# Interface edits in an antibody Fv against acyl carrier protein

## The starting design

The starting design is an antibody Fv modelled against a largely helical face of acyl carrier protein from Pseudomonadota. All structures and binding effects here are model predictions, and experiments might show something different.

Target: MSESTLETIREIMIDVFDLDDDFELTADTSADDIDEWDSLSHIRLVVAVERQFGIKFKNSEIEGLKNVGELVSVIDGKLG

Starting design: VH: EVQLQQSGTVLARPGTSVKMSCKASGYTETIYLMHWVKQRPGQGLEWIGSINLRNGETNYKQKFKGKAKLTAVTSASTAYMEVNSLTNEDSAVYYCTRVKPVSGRDYWGQGTLVTVSA VL: DIQMTQTTSSLSASLGDRVTIGCRASQDILNILNWYQQKPDGAVRLLIYYGSKLQSGVPSRFSGSGSGTHFSLTISNLEQEDIGTYFCHQDKSDLLTFGSGTKLEIK

Numbering is sequential along each chain. Binder residues are marked VH or VL.

VH Val102 rests against target Ile12, Asp15 and Ala48, while VH Tyr32 covers target Phe53 and Leu79. VL Tyr50 and Lys53 meet the acidic stretch around target Asp15 and Asp18, and VL residues 91 to 94 gather around target Arg51. Each round edits the best design so far, called the reference, and is compared with it.

## The aromatic contacts and their surroundings

In round 1, changing VL tyrosine 50 to arginine and VL lysine 53 to arginine presumably makes the binder inferior to the reference. VL Tyr50 originally lies against target Asp15 and Val16, and VL Lys53 forms a salt bridge with target Asp18. The variant cannot be placed reliably. Arginine suits an acidic patch in charge, but may replace the ring's packing poorly.

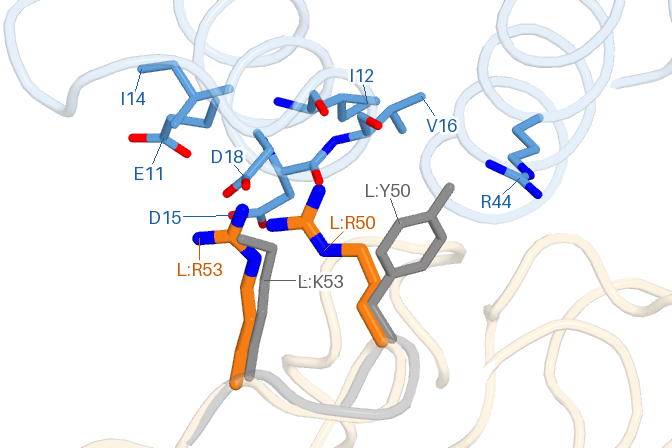
VL tyrosine 50 and lysine 53 to arginine, overlaid on the reference pose near target Asp15, Val16 and Asp18, with old side chains gray, new ones orange and target residues blue. Dashes in these pictures mark polar contacts in a single prediction; the discussion ignores those that don't recur across predictions.

Round 2 sets VH tyrosine 32 to phenylalanine and VL serine 93 to alanine against the reference, and the predicted advantage goes to the reference. There, VH Tyr32 contacts target Phe53 and Leu79, and the VL Ser93 backbone hydrogen-bonds to target Arg51. Each edit removes only a hydroxyl, so these contacts do not explain the loss, and the variant's pose is uncertain.

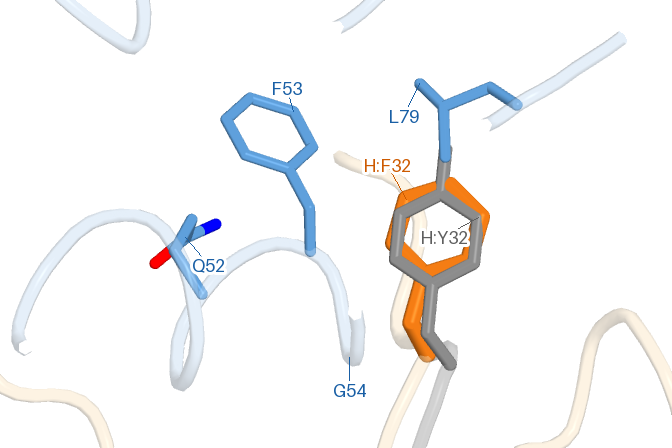
VH tyrosine 32 to phenylalanine, beside target Phe53 and Leu79.

Versus the reference, round 3's VL leucine 30 to glutamate with VL tyrosine 50 to phenylalanine is predicted to bind worse. VL Leu30 meets target Arg44 through packing and a backbone hydrogen bond. Glutamate could in principle pair with that arginine, and phenylalanine could still cover target Val16, yet no dependable pose emerges and the cause stays open.

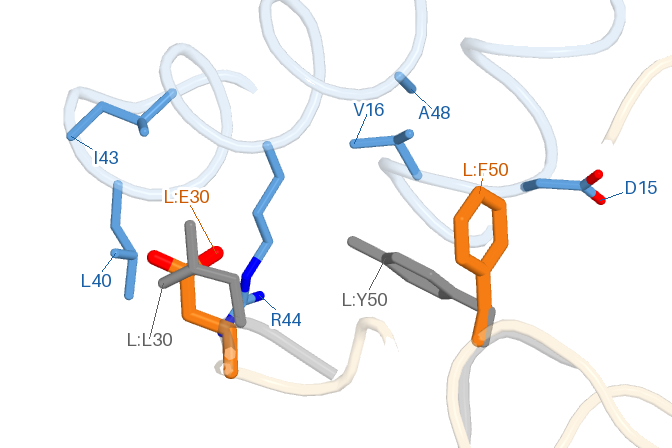
VL leucine 30 to glutamate and tyrosine 50 to phenylalanine, overlaid on the reference pose near target Asp15, Val16 and Arg44.

The round 4 variant, VH tyrosine 32 to arginine with VH leucine 33 to phenylalanine, is set against the reference, and its computed binding is inferior. Its placement is unresolved. Arginine may be too polar for target Phe53 and Leu79, and phenylalanine too bulky where VH Leu33 meets target Gly54.

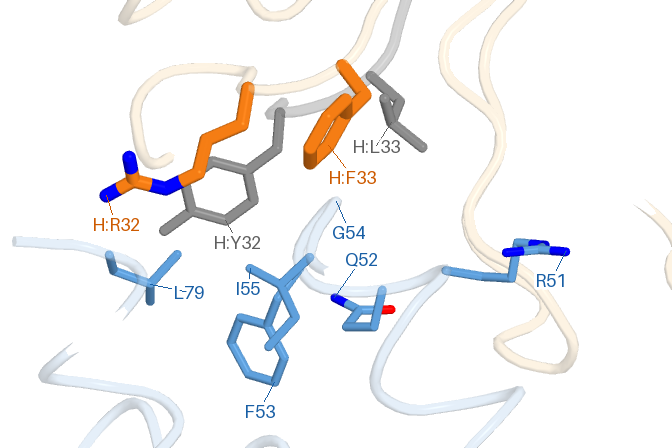
VH tyrosine 32 to arginine and leucine 33 to phenylalanine, overlaid on the reference pose near target Phe53, Gly54 and Leu79.

Round 5 changes VL leucine 30 to lysine and VL aspartate 94 to leucine, which lowers predicted affinity. No trustworthy pose results, but charge offers a possible reason. Lysine would sit beside the positive target Arg44, and leucine cannot keep the aspartate's salt bridges to target Arg51 and Lys56.

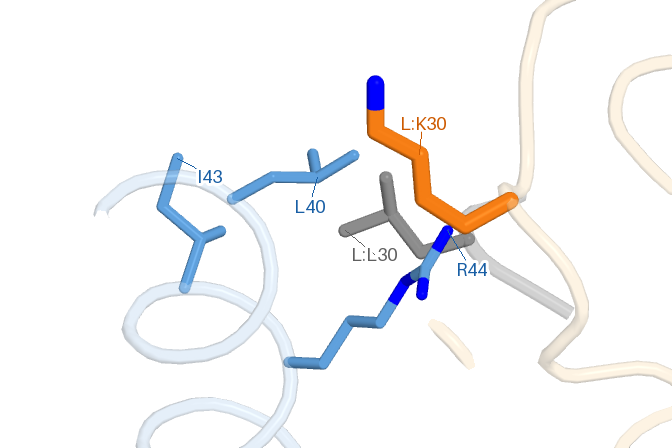
VL leucine 30 to lysine, overlaid on the reference pose near target Leu40, Ile43 and Arg44.

In round 6, VH arginine 54 to tyrosine with VL tyrosine 50 to arginine is expected to make the binder inferior to the reference. VH Arg54 only grazes target Ile55, Lys78 and Leu79, whereas VL Tyr50 has packing on target Asp15 and Val16 to lose. The new contacts cannot be established, and the starting design remains the reference.

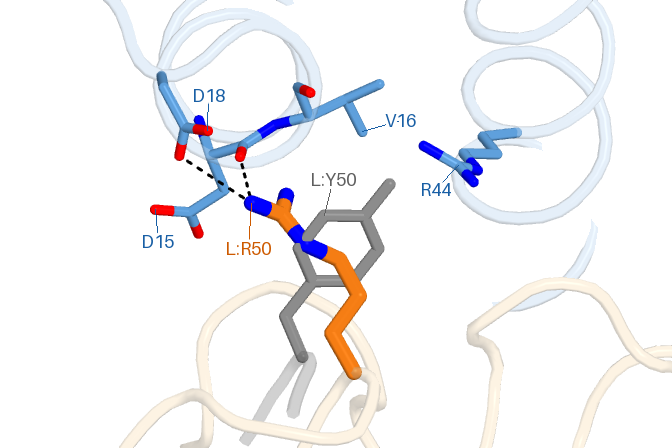
VL tyrosine 50 to arginine, near target Asp15, Val16, Asp18 and Arg44.

## The VL loops and CDR-H3 along the target helices

Round 7 compares VL aspartate 91 to serine and VL lysine 92 to phenylalanine with the reference, and the variant has a large predicted advantage. VL Ser91 gives up a salt bridge to target Arg51 and only brushes the surface. VL Phe92 keeps the backbone hydrogen bond to that arginine and adds packing on target Val47.

Covering a hydrophobic side chain while removing a positive charge near an arginine plausibly outweighs the lost bridge, although neither edit is tested alone. Nearby, VH Val102 shifts from target Ile12 to Val16, and VL Tyr50 from target Asp15 and Val16 to Arg44. Both edits carry forward.

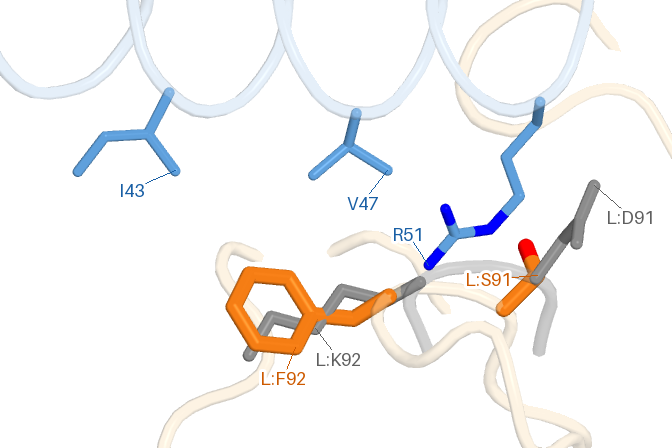
VL aspartate 91 to serine and lysine 92 to phenylalanine, beside target Ile43, Val47 and Arg51.

Versus this new reference, round 8's VH valine 102 to threonine with VL lysine 53 to threonine is predicted to bind far worse. The variant has no well-defined pose. The first edit would put a hydroxyl where valine packs against target Asp15 and Val16, and the second removes the charge that pairs with target Asp18. Either could be costly.

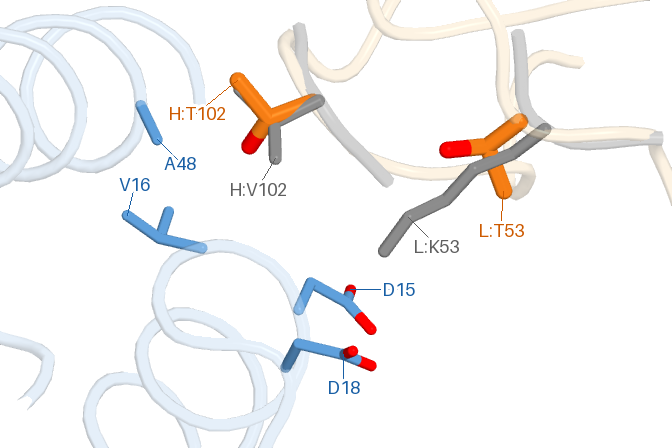
VH valine 102 and VL lysine 53 to threonine, near target Asp15, Val16, Asp18 and Ala48.

The round 9 variant, VL asparagine 31 to aspartate with VL aspartate 94 to serine, proves superior to the reference in modelled binding. VL Asp31 turns a glancing contact with target Arg44 into a salt bridge. VL Ser94 still lies against target Arg51 but loses the bridge to target Lys56.

Elsewhere, VH Thr30, Pro101 and Val102 gain contacts with target Ser4, Gln52 and Ile12, respectively, while VL Tyr50 leaves target Arg44. The new charge pair and these adjustments may all contribute. Both edits are kept.

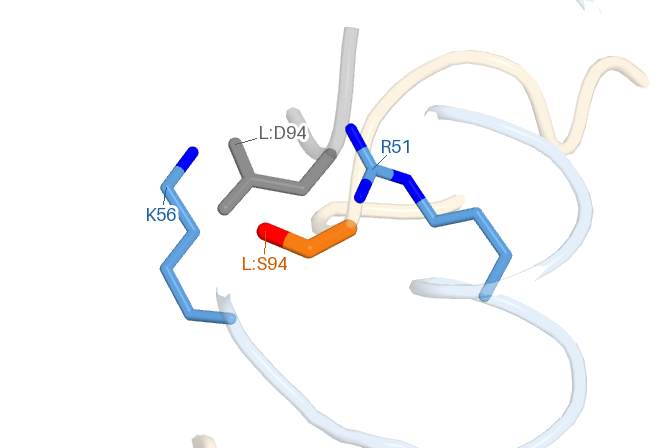
VL aspartate 94 to serine, beside target Arg51 and Lys56.

Round 10 changes VL isoleucine 32 to leucine and VL serine 91 to alanine, which sharply lowers predicted affinity. Local contacts explain little: leucine still meets target Val47, and alanine remains marginal. Farther away, VL gains contacts with target Asp15 and Asp18, while VH loses hydrogen bonds to target Ser4 and Lys78. Small changes in shape may therefore reseat the whole Fv.

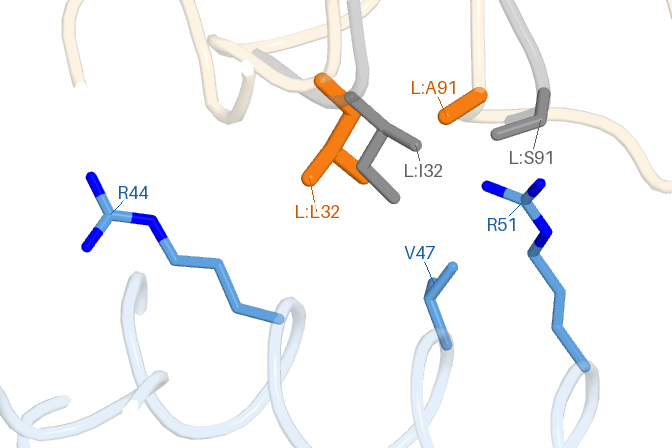
VL isoleucine 32 to leucine and serine 91 to alanine near target Val47 and Arg51, with the reference laid onto the new pose.

In round 11, VH proline 101 to lysine with VL isoleucine 32 to leucine is expected to make the binder far inferior to the reference. VH Pro101 nestles against target Ala48, Arg51 and Gln52, and VL Ile32 against target Val47. The variant's position is unclear, but lysine could both loosen the loop and repel target Arg51.

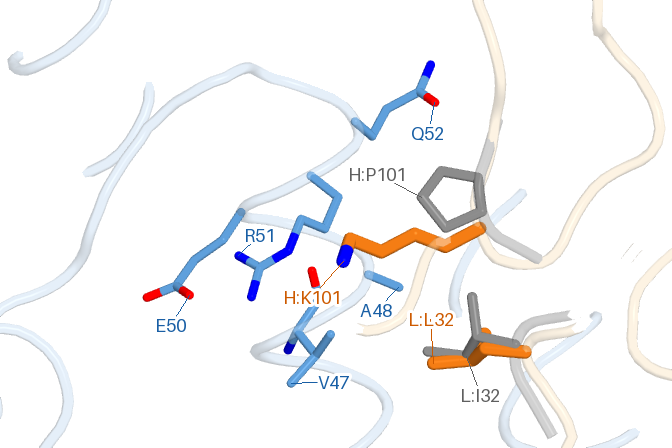
VH proline 101 to lysine and VL isoleucine 32 to leucine, overlaid on the reference pose near target Val47, Arg51 and Gln52.

## CDR-H2 and the target's C-terminal helix

Round 12 weighs VH arginine 54 to valine and VH glutamate 57 to glutamine against the reference, and the predicted advantage goes to the variant. Valine contacts target Leu79, as the reference's arginine does, and VH residue 57 has no stable contact in either form. The contacts thus leave the gain unexplained, though a compact nonpolar side chain may suit that leucine better. Both edits enter the reference.

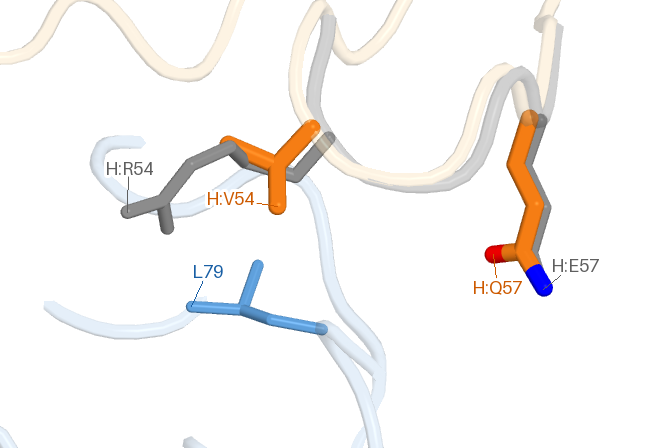
VH arginine 54 to valine and glutamate 57 to glutamine, shown with target Leu79.

Versus the reference, round 13's VH asparagine 55 to leucine with VH proline 101 to tyrosine is predicted to bind far worse. Leucine retains packing on target Leu79 but cannot supply the asparagine's hydrogen bond to the target Lys78 backbone. Tyrosine keeps target Arg51 and loses Gln52. Hydrogen bonds to target Ser4 also disappear, and new contacts from VH Ser103 to target Glu11 and Ile12 apparently do not compensate.

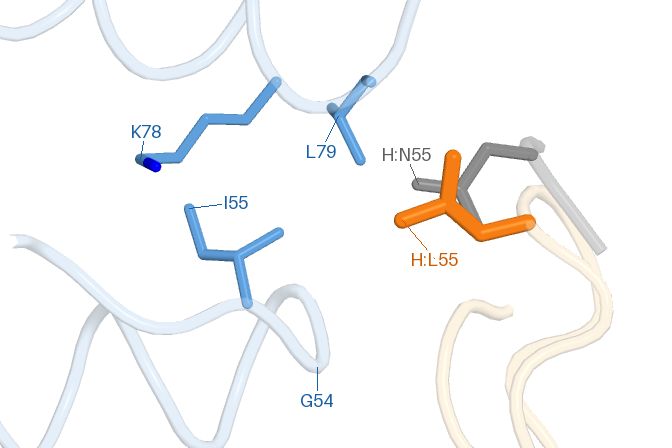
VH asparagine 55 to leucine, beside target Lys78 and Leu79.

## Contacts around target Asp15 and Arg51

The round 14 variant, VH threonine 30 to valine with VL tyrosine 50 to histidine, is far inferior to the reference in computed binding. Valine lacks the hydroxyl that bonds to target Ser4. VL Tyr50 lies on target Asp15 and Val16 in this reference, whereas the smaller histidine only skims target Asp15 and Arg44. The salt bridge from VH Arg105 to target Glu11 also goes, so the cost is probably shared.

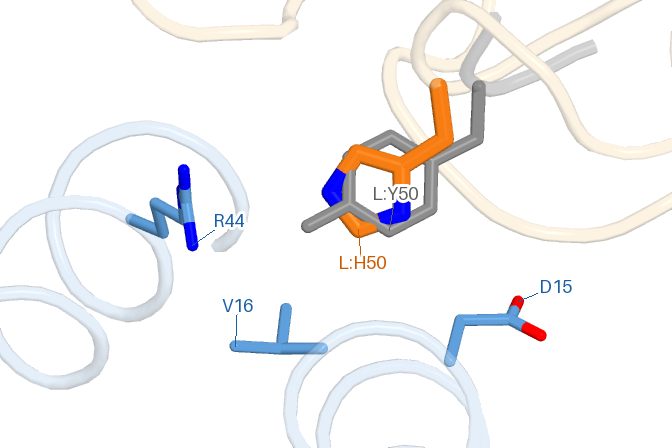
VL tyrosine 50 to histidine, near target Asp15, Val16 and Arg44.

Round 15 changes VH valine 99 to isoleucine and VL serine 94 to aspartate, which leaves predicted affinity about the same. VH residue 99 loses a faint contact with target Gln52. VL Asp94 stays against target Arg51 and restores the salt bridge to target Lys56, whose benefit may be offset by the cost of shedding water. The reference is retained.

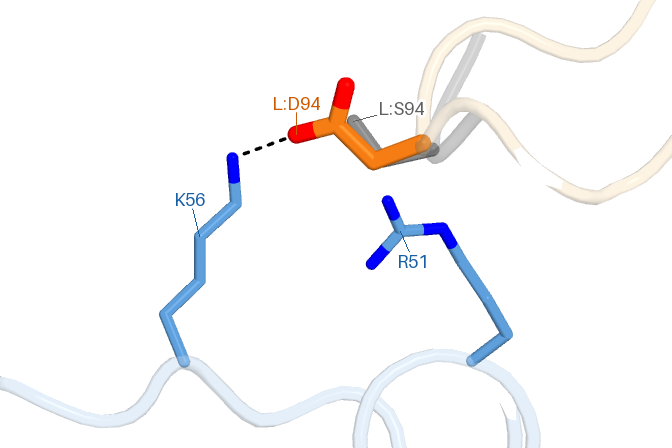
VL serine 94 to aspartate, beside target Arg51 and Lys56.

In round 16, VH valine 102 to proline with VH serine 103 to glycine is expected to make the binder far inferior to the reference. Valine reaches target Ile12, Asp15, Val16 and Ala48, while proline keeps only the last. Glycine replaces a loosely engaged serine and adds a backbone hydrogen bond to target Asp15, which seems too little to repay the lost packing.

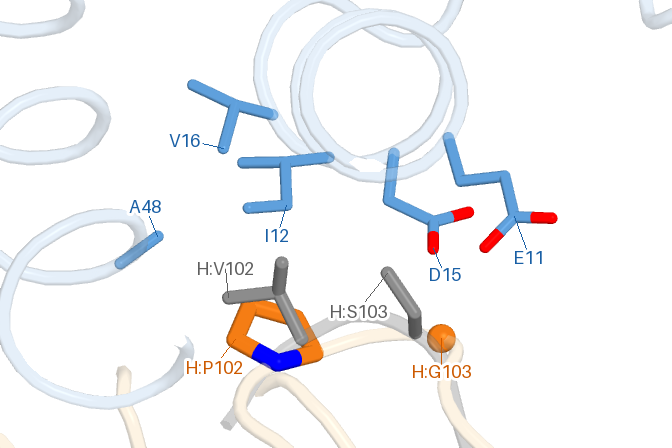
VH valine 102 to proline and serine 103 to glycine, near target Ile12, Asp15, Val16 and Ala48.

Round 17 sets VL tyrosine 50 to glutamate and VL serine 94 to leucine against the reference, which holds a large predicted advantage. Leucine preserves the contact with target Arg51. Glutamate, however, trades the ring's packing for a negative charge close to target Asp15, a likely repulsion. CDR-H3 also loses contacts with target Glu11, Val16 and Gln52.

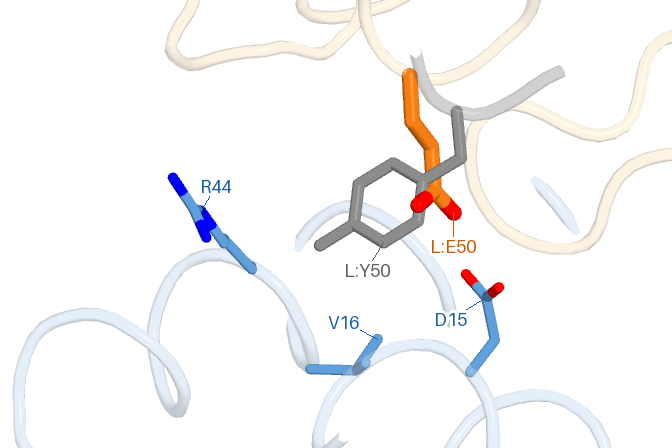
VL tyrosine 50 to glutamate, near target Asp15, Val16 and Arg44.

## The interface as a whole

The best design is the round 12 variant, which is predicted to bind far better than the start. It carries VH Val54 and Gln57 with VL Asp31, Ser91, Phe92 and Ser94.

Final design: VH: EVQLQQSGTVLARPGTSVKMSCKASGYTETIYLMHWVKQRPGQGLEWIGSINLVNGQTNYKQKFKGKAKLTAVTSASTAYMEVNSLTNEDSAVYYCTRVKPVSGRDYWGQGTLVTVSA VL: DIQMTQTTSSLSASLGDRVTIGCRASQDILDILNWYQQKPDGAVRLLIYYGSKLQSGVPSRFSGSGSGTHFSLTISNLEQEDIGTYFCHQSFSSLLTFGSGTKLEIK

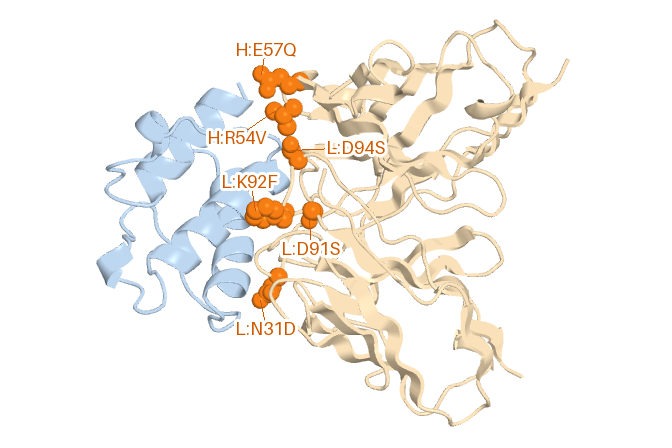
The final complex, with the target pale blue, the binder pale orange and side chains that differ from the start as orange spheres.

The predictions favor close packing across the target's helices, although paired edits make every single-position preference an inference. VH Pro101 and Val102 provide compact nonpolar shapes at the center. Aromatic rings suit VL 92 over target Val47, VL 50 over target Asp15 and Val16, and VH 32 over target Phe53 and Leu79. Every variant that replaces tyrosine at either of the latter two positions fares worse. A small hydrophobic residue suits VH 54.

Around this packing, the favored polar contacts are an acid at VL 31 for target Arg44, lysine at VL 53 near target Asp15, and VH Lys100 and Arg105 for target Glu11. VH Thr30 and Asn55 supply hydrogen bonds to target Ser4 and the Lys78 backbone. Salt bridges from VL 91 and 94 appear dispensable. The predictions argue against adding like charges beside target Asp15, Arg44 or Arg51, reshaping the tip of CDR-H3, and assuming that conservative edits, such as VL isoleucine 32 to leucine, are harmless.